# Reading a minibinder's interface with a thioredoxin family protein

The binder covers a surface formed by the target's first helix, a neighbouring strand and the loops around them, where hydrophobic side chains lie among charged ones. The target is a thioredoxin family protein from Bacteroidota, and the binder is a helical protein of 77 residues.

Target sequence: MTTEMLQLTLDATASSKAILVYFFSDHCAPCQSLRPKVDALLKEEFPQMKLMLIDSEKHPEVTAHFQVFANPTLLVYFEGHEHYRLSKYVSIPQLETAVERPYSLLFDN

Starting binder: DDLSPEERERFERQIERFRELWKQGMVDNMQDFLDALSEFEEVNRSPLSPEERREARQRLLPRMEEALEEIERELRQ

Predicted starting complex, target first:
């Protein structure tokens, strides 16, 4: 099933230079505690990286398309291509390590 | 679905406006639009009566528009 949320997510991953797609649910306490830390990391170190939050329970069509099977799941996209994904036991150092090199190549001259 | 032609046109314009704003930058308020869109799509597939769905959409379409206006404001800062 195609929804506008799926289309917007596809458009966002295809068109953004750098985007993090964050899959969560309201019943995922680790998702809730991780979210403000991800926000802070992006604002402080990766300000040109976009963030899109997808509620997995409300949008199974999006999770199916991206083959997301656990919460939290973070998809790291650069220039339309999935570069990394992190699931379940996501830490900020892991995310920073995954993003730092490709981000600097794209935005640091 | 049971959207009126006017509701559909308004909704489609809001979606296209969001796509354009998304290209211009990143502001926290963009998630407010996506949250309202999630609720809008959930209403459309809900077991509510057509009248109840229309009433919910009458609240949600202005909320989505307000979110777009705030996004525009924040991007200008």
């Amino acid at each position: 099933m195609t929804t506008e949320m799926l289309q917007l997510t596809l458009d966002a991953t295809a068109s953004s230079k750098a985007i993090l797609v964050y899959f969560f649910s309201d019943h995922c306490a680790p998702c809730q505690s991780l979210r403000p830390k991800v926000d802070a990391l992006l604002k402080e170190e990766f300000p040109q990286m976009k963030l899109m939050l997808i509620d997995s329970e409300k949008h199974p069509e999006v999770t199916a398309h991206f083959q997301v099977f656990a919460n939290p799941t973070l998809l790291v996209y650069f220039e339309g291509h999935e570069h990394y994904r992190l699931s379940k036991y996501v830490s900020i150092p892991q995310l920073e390590t995954a993003v730092e090199r490709p981000y600097s190549l794209l935005f640091d001259n | 679905d049971d959207l009126s032609p006017e509701e559909r046109e308004r909704f489609e314009r809001q979606i296209e406006r969001f796509r354009e704003l998304w290209k211009q930058g990143m502001v926290d308020n963009m998630q407010d639009f996506l949250d309202a869109l999630s609720e809008f799509e959930e209403v459309n597939r809900s077991p509510l009566s057509p009248e109840e769905r229309r009433e919910a959409r009458q609240r949600l379409l202005p909320r989505m528009e307000e979110a777009l206006e705030e996004i525009e404001r924040e991007l200008r800062q």

Every structure and outcome here is computed, and none is measured in a laboratory. Each mutant is compared with the working design, the best so far, which begins as the starting binder. All changes are to the binder.

## 1. F33H and E41K

Would F33H with E41K be expected to raise or lower binding?

Result: Lower it sharply, most likely. The mutant has no reliable placement on the target. In the binder's second helix, F33 only grazes target L8, while E41 hydrogen-bonds to the backbone of target E4 and M5. A carboxylate suits the exposed NH groups at the start of a helix, and lysine cannot accept their hydrogen bonds, a plausible cause.

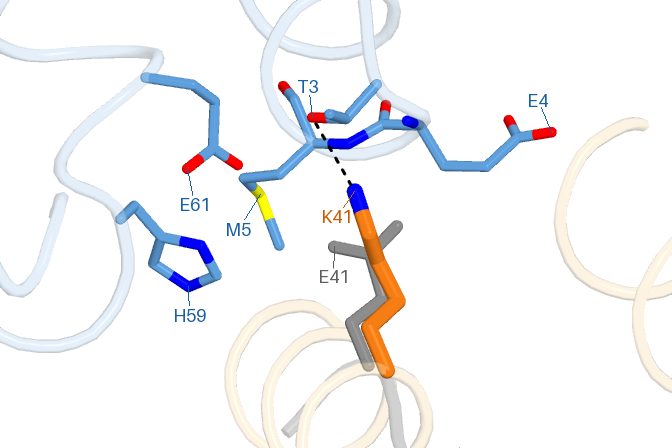
E41K near target E4, M5 and E61, with the old side chain gray, the new one orange and target residues blue. Only one of the repeated predictions is pictured each time, with dashes for its possible hydrogen bonds; a bond that most other predictions lack is treated as absent in the text.

## 2. Q31M, L37Q and E41R

Would Q31M, L37Q and E41R be predicted to mature affinity?

Result: No, predicted affinity erodes badly. No convincing complex emerges. Methionine cannot reproduce Q31's hydrogen bond to the backbone of target L53, glutamine puts a polar group where L37 meets target M5, and arginine reverses E41's charge. Any of these could matter.

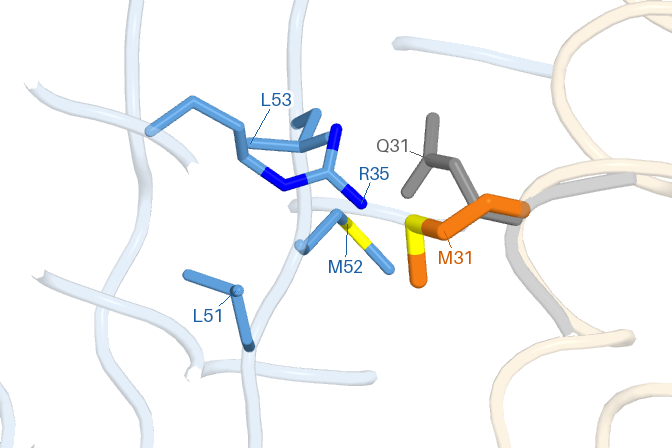
Q31M laid onto the earlier design's pose, near target L51, M52 and L53.

## 3. I15Y, Q31L and L37A

How would you describe the impact of I15Y, Q31L and L37A?

Result: Strongly negative for predicted binding. The binder's position becomes uncertain. Tyrosine may crowd the first-helix spot where I15 touches target E4 and L8. Leucine lacks Q31's amide, and alanine offers target M5 less hydrophobic surface.

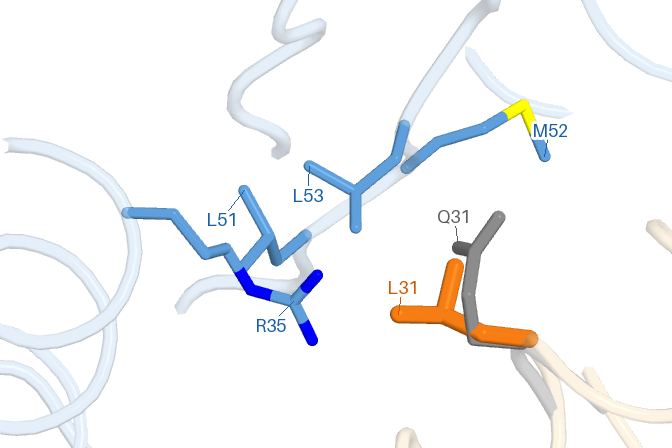
Q31L laid onto the earlier design's pose, near target L51, M52 and L53.

## 4. W22L, M30F and S38T

Do W22L, M30F and S38T strengthen or weaken the modelled complex?

Result: They weaken it. W22, ending the first helix, lies against target A12, I19, K50 and M52 and hydrogen-bonds to S16 and the K50 backbone. Leucine keeps only the A12 contact. F30 newly reaches target L51 and M52, and T38 preserves the hydrogen bond to target H59, so the missing ring is the likeliest cost.

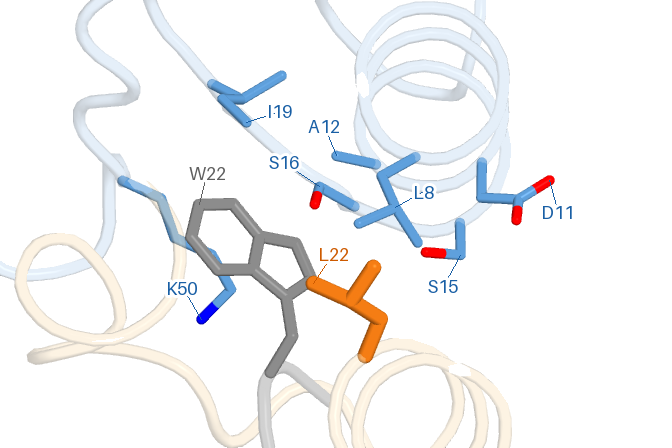
W22L near target A12, S16, I19 and K50.

## 5. R19Y and S38T

Would R19Y with S38T be expected to raise or lower binding?

Result: Lower it greatly, most likely. The prediction settles on no clear arrangement. R19, in the first helix, forms salt bridges with target E4 and D11 that neutral tyrosine cannot make. Since T38 keeps its hydrogen bond in mutant 4, suspicion falls on R19Y.

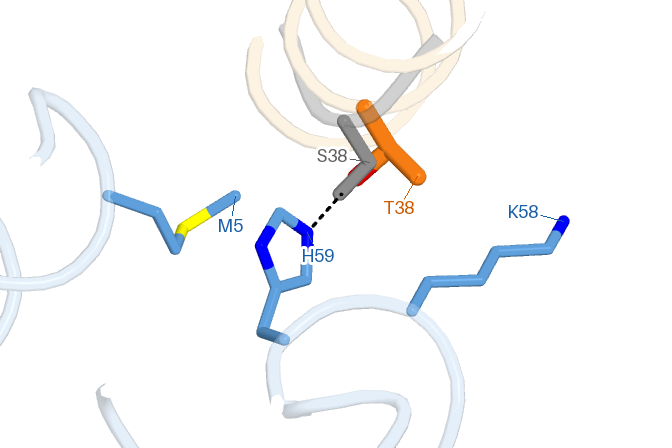
S38T near target M5, K58 and H59.

## 6. F33V and E42R

Would F33V and E42R be predicted to mature affinity?

Result: No, predicted affinity drops steeply. The binder cannot be placed reliably. E42, in the second helix, rests against target K58, which arginine may repel. F33 hardly meets the target, but shrinking it could disturb the binder's own core.

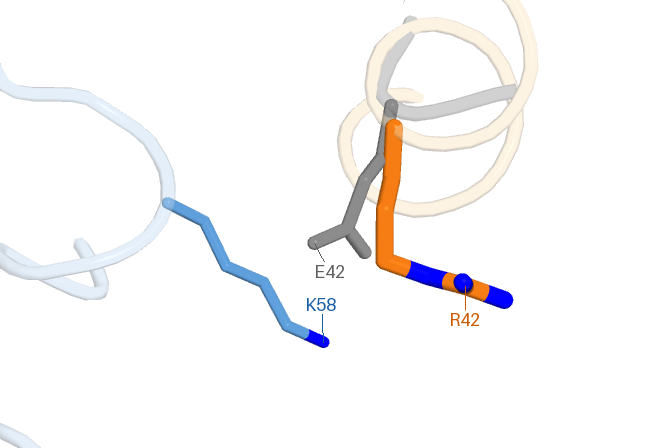
E42R laid onto the earlier design's pose, near target K58.

## 7. I15V, W22Y and E42V

How would you describe the impact of I15V, W22Y and E42V?

Result: Positive for predicted binding, and this becomes the working design. V15 still touches target E4 and L8, and V42 still meets target K58. Y22 gives up target I19 and S16 but keeps A12, M52 and K50, backbone hydrogen bond included, so a smaller ring appears sufficient. Binder E41 also reaches target T3. These contacts do not show which change helps.

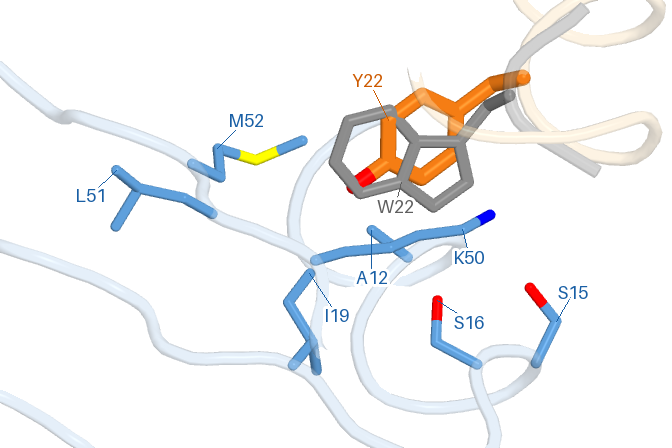
W22Y near target A12, K50 and M52.

## 8. K23E and R53K

Do K23E and R53K strengthen or weaken the modelled complex?

Result: They weaken it. Neither original residue, in the first and third helices respectively, touches the target consistently. However, E23 puts a negative charge near target D11, and repulsion may contribute. Nearby contacts rearrange, with binder Y22 gaining a hydrogen bond to target S16 but losing M52 and the K50 backbone.

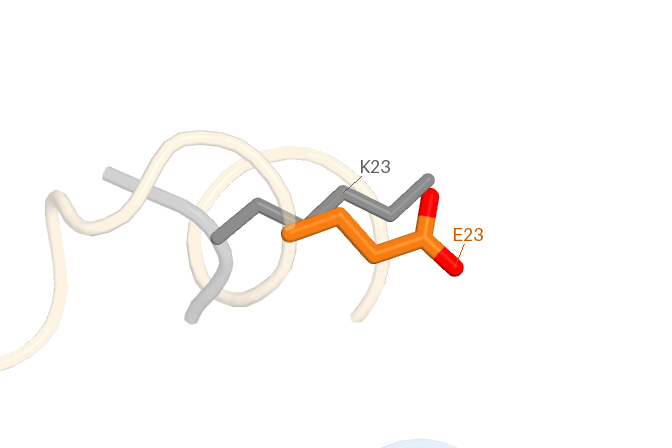
K23E, with no target residue close enough to draw.

## 9. M26L, L34V and E41D

Would M26L, L34V and E41D be expected to raise or lower binding?

Result: Lower it, most likely. In the loop after the first helix, L26 loses methionine's contacts with target K50 and L51. V34 still meets target M5 and M52. D41 keeps the backbone hydrogen bond to target M5 but not E4, suggesting that length matters alongside charge. Binder V15 and R19 also lose target L8.

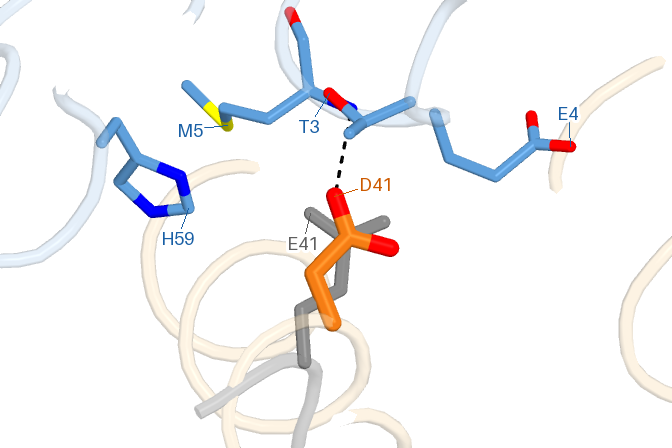
E41D near target T3, E4 and M5.

## 10. F11L and M26N

Would F11L and M26N be predicted to mature affinity?

Result: Yes, predicted affinity improves, and both changes join the working design. N26 touches target K50 and adds hydrogen bonds to the backbone of P47 and M49. A short amide suits exposed loop backbone, which may explain the gain. Meanwhile, L11 in the first helix only brushes target E4, and binder R19 loses its salt bridge to that residue.

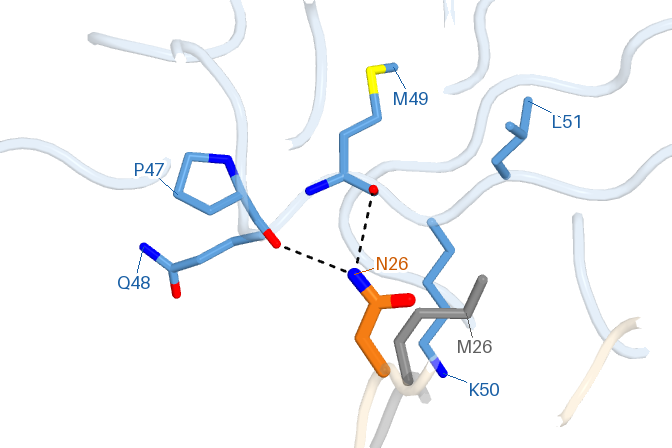
M26N near target P47, M49 and K50.

## 11. K23D, D28Y and S38I

How would you describe the impact of K23D, D28Y and S38I?

Result: Strongly negative for predicted binding. No dependable binding geometry appears. Tyrosine cannot make the salt bridge from D28, at the start of the second helix, to target K43. Isoleucine lacks the hydroxyl that S38 offers target H59, and position 23 again turns acidic.

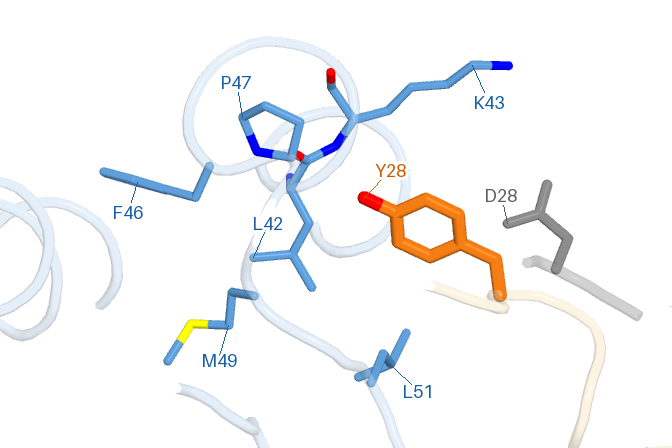
D28Y near target K43, P47 and L51.

## 12. F18M and E41Q

Do F18M and E41Q strengthen or weaken the modelled complex?

Result: They weaken it greatly. M18, in the first helix, touches target L8 as phenylalanine does. Q41 keeps the backbone hydrogen bond to target M5 but loses E4, and binder Y22 loses target M52 and the K50 backbone. Removing the charge near target E61 brings no net benefit, perhaps because a neutral amide holds the helix end less well.

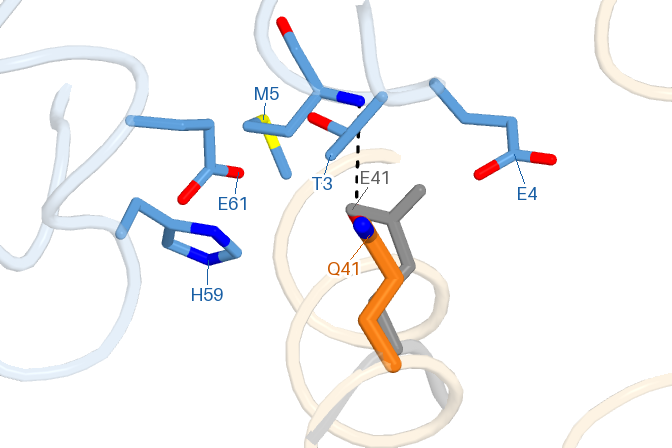
E41Q near target E4, M5, H59 and E61.

## 13. V15N, L34A and L37F

Would V15N, L34A and L37F be expected to raise or lower binding?

Result: Lower it sharply, most likely. The binder moves to another surface, with N15 meeting target H27 and A29, A34 meeting Y89, and F37 meeting C28. The original residues cover target E4, M5, L8 and M52, so altering their polarity and size together probably spoils that fit.

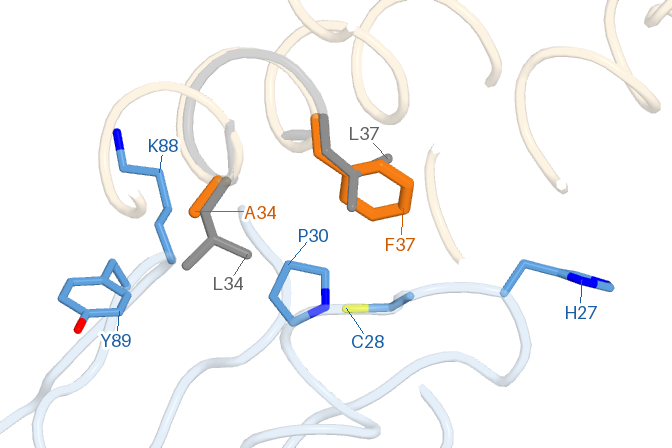
L34A and L37F near target H27, C28 and Y89, with the old binder laid onto the new pose.

## 14. F18V, Q31I and E41Q

Would F18V, Q31I and E41Q be predicted to mature affinity?

Result: No, predicted affinity falls a long way. The model offers no trustworthy complex. Valine may be too short to cover target L8, isoleucine cannot hydrogen-bond through its side chain to target L53, and position 41 again loses its carboxylate.

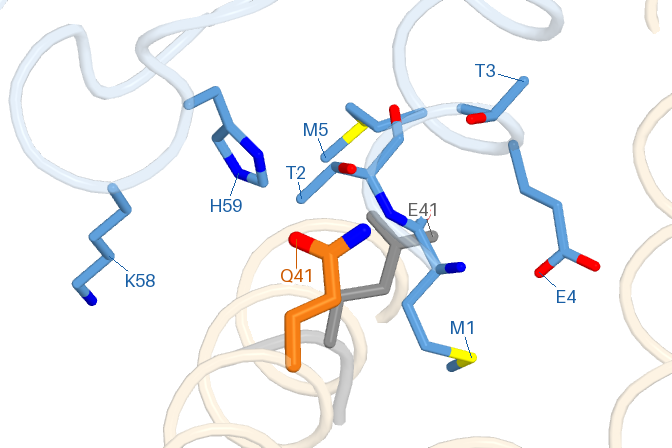
E41Q near target T3, E4 and M5.

## 15. L37Y, E41K and R45K

How would you describe the impact of L37Y, E41K and R45K?

Result: Strongly negative for predicted binding. The binder's placement is unresolved. E41K recurs from mutant 1, and tyrosine may crowd target E4 and M5. Lysine may also fall short of R45's hydrogen bond from the second helix to the backbone of target K58.

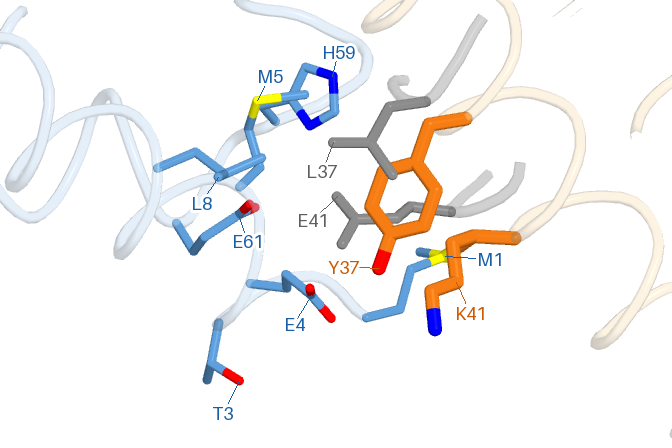
E41K and L37Y near target E4, M5 and L8.

## 16. E20R and M30F

Do E20R and M30F strengthen or weaken the modelled complex?

Result: They strengthen it, and both enter the working design. Position 20, in the first helix, makes no lasting target contact before or after. F30, in the second, just skims target K50, which methionine does not. The contacts leave this gain unexplained.

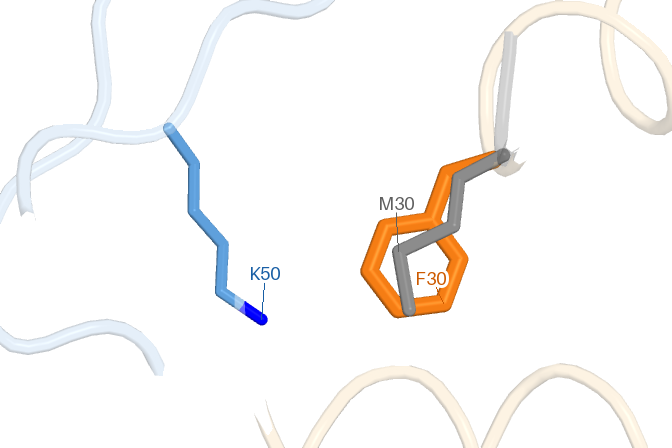
M30F near target K50.

## 17. F18A and L34F

Would F18A with L34F be expected to raise or lower binding?

Result: Lower it greatly, most likely. A18 no longer reaches target L8, and F34 keeps target M52 but loses M5. The binder's loop also loses hydrogen bonds to the backbone of target K50 and P47. A gap at one position and extra bulk at the other may unseat the helices.

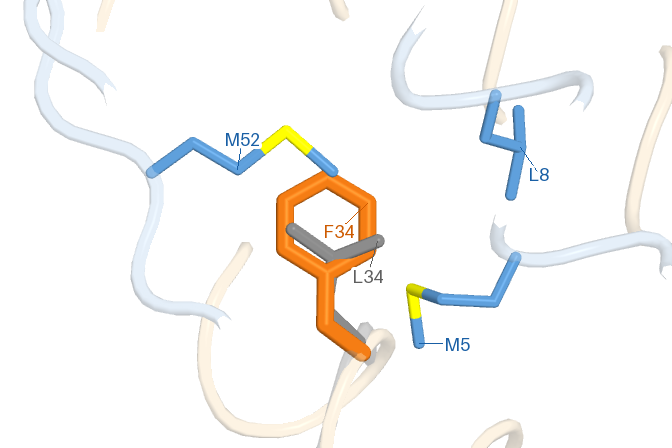
L34F near target M5, L8 and M52.

## 18. D28I, F33R and L34F

Would D28I, F33R and L34F be predicted to mature affinity?

Result: No, predicted affinity erodes severely. No well-defined complex emerges. Isoleucine cannot pair with target K43, arginine brings a charge near hydrophobic target L8, and F34 may again fit poorly. Their effects cannot be separated.

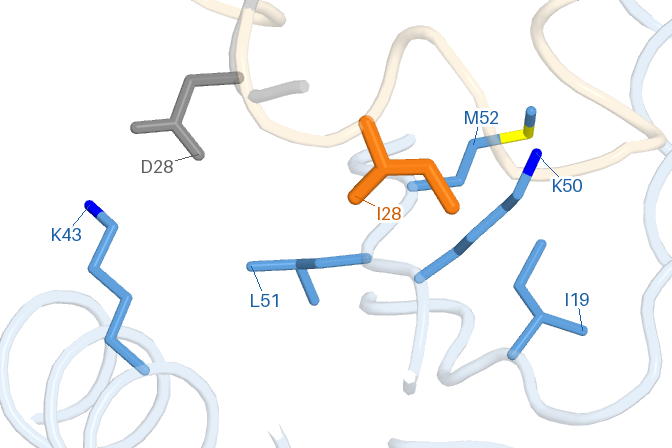
D28I laid onto the earlier design's pose, near target K43, K50 and L51.

## What this target wants

The best design is mutant 16, carrying F11L, I15V, E20R, W22Y, M26N, M30F and E42V. Its interface is confidently modelled, and its predicted binding is far better than the starting binder's.

Final binder: DDLSPEERERLERQVERFRRLYKQGNVDNFQDFLDALSEFEVVNRSPLSPEERREARQRLLPRMEEALEEIERELRQ

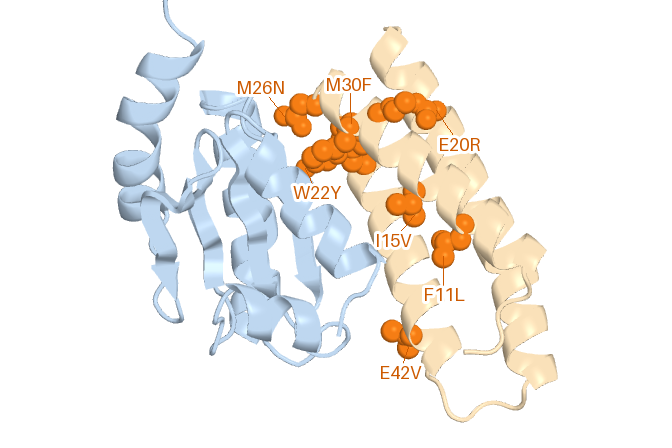
The final complex, with the target pale blue, the binder pale orange and side chains that differ from the start as orange spheres.

The predictions favor a closely fitted hydrophobic centre: binder V15 and F18 against target L8, leucines at 34 and 37 against target M5, and an aromatic ring at 22 against target A12, K50 and M52.

Around it, they favor polar groups that meet the target's backbone: binder E41 at target E4 and M5, Q31 at L53, N26 at P47 and M49, and R45 at K58. Binder R19 and D28 form salt bridges with target D11 and K43 respectively, and binder S38 hydrogen-bonds to target H59.

Because changes always come in groups, the warnings are inferences. The predictions disfavor replacing binder E41, Q31 or D28, shrinking F18, resizing L34 or L37, making position 23 acidic, and placing a positive charge at 42 beside target K58.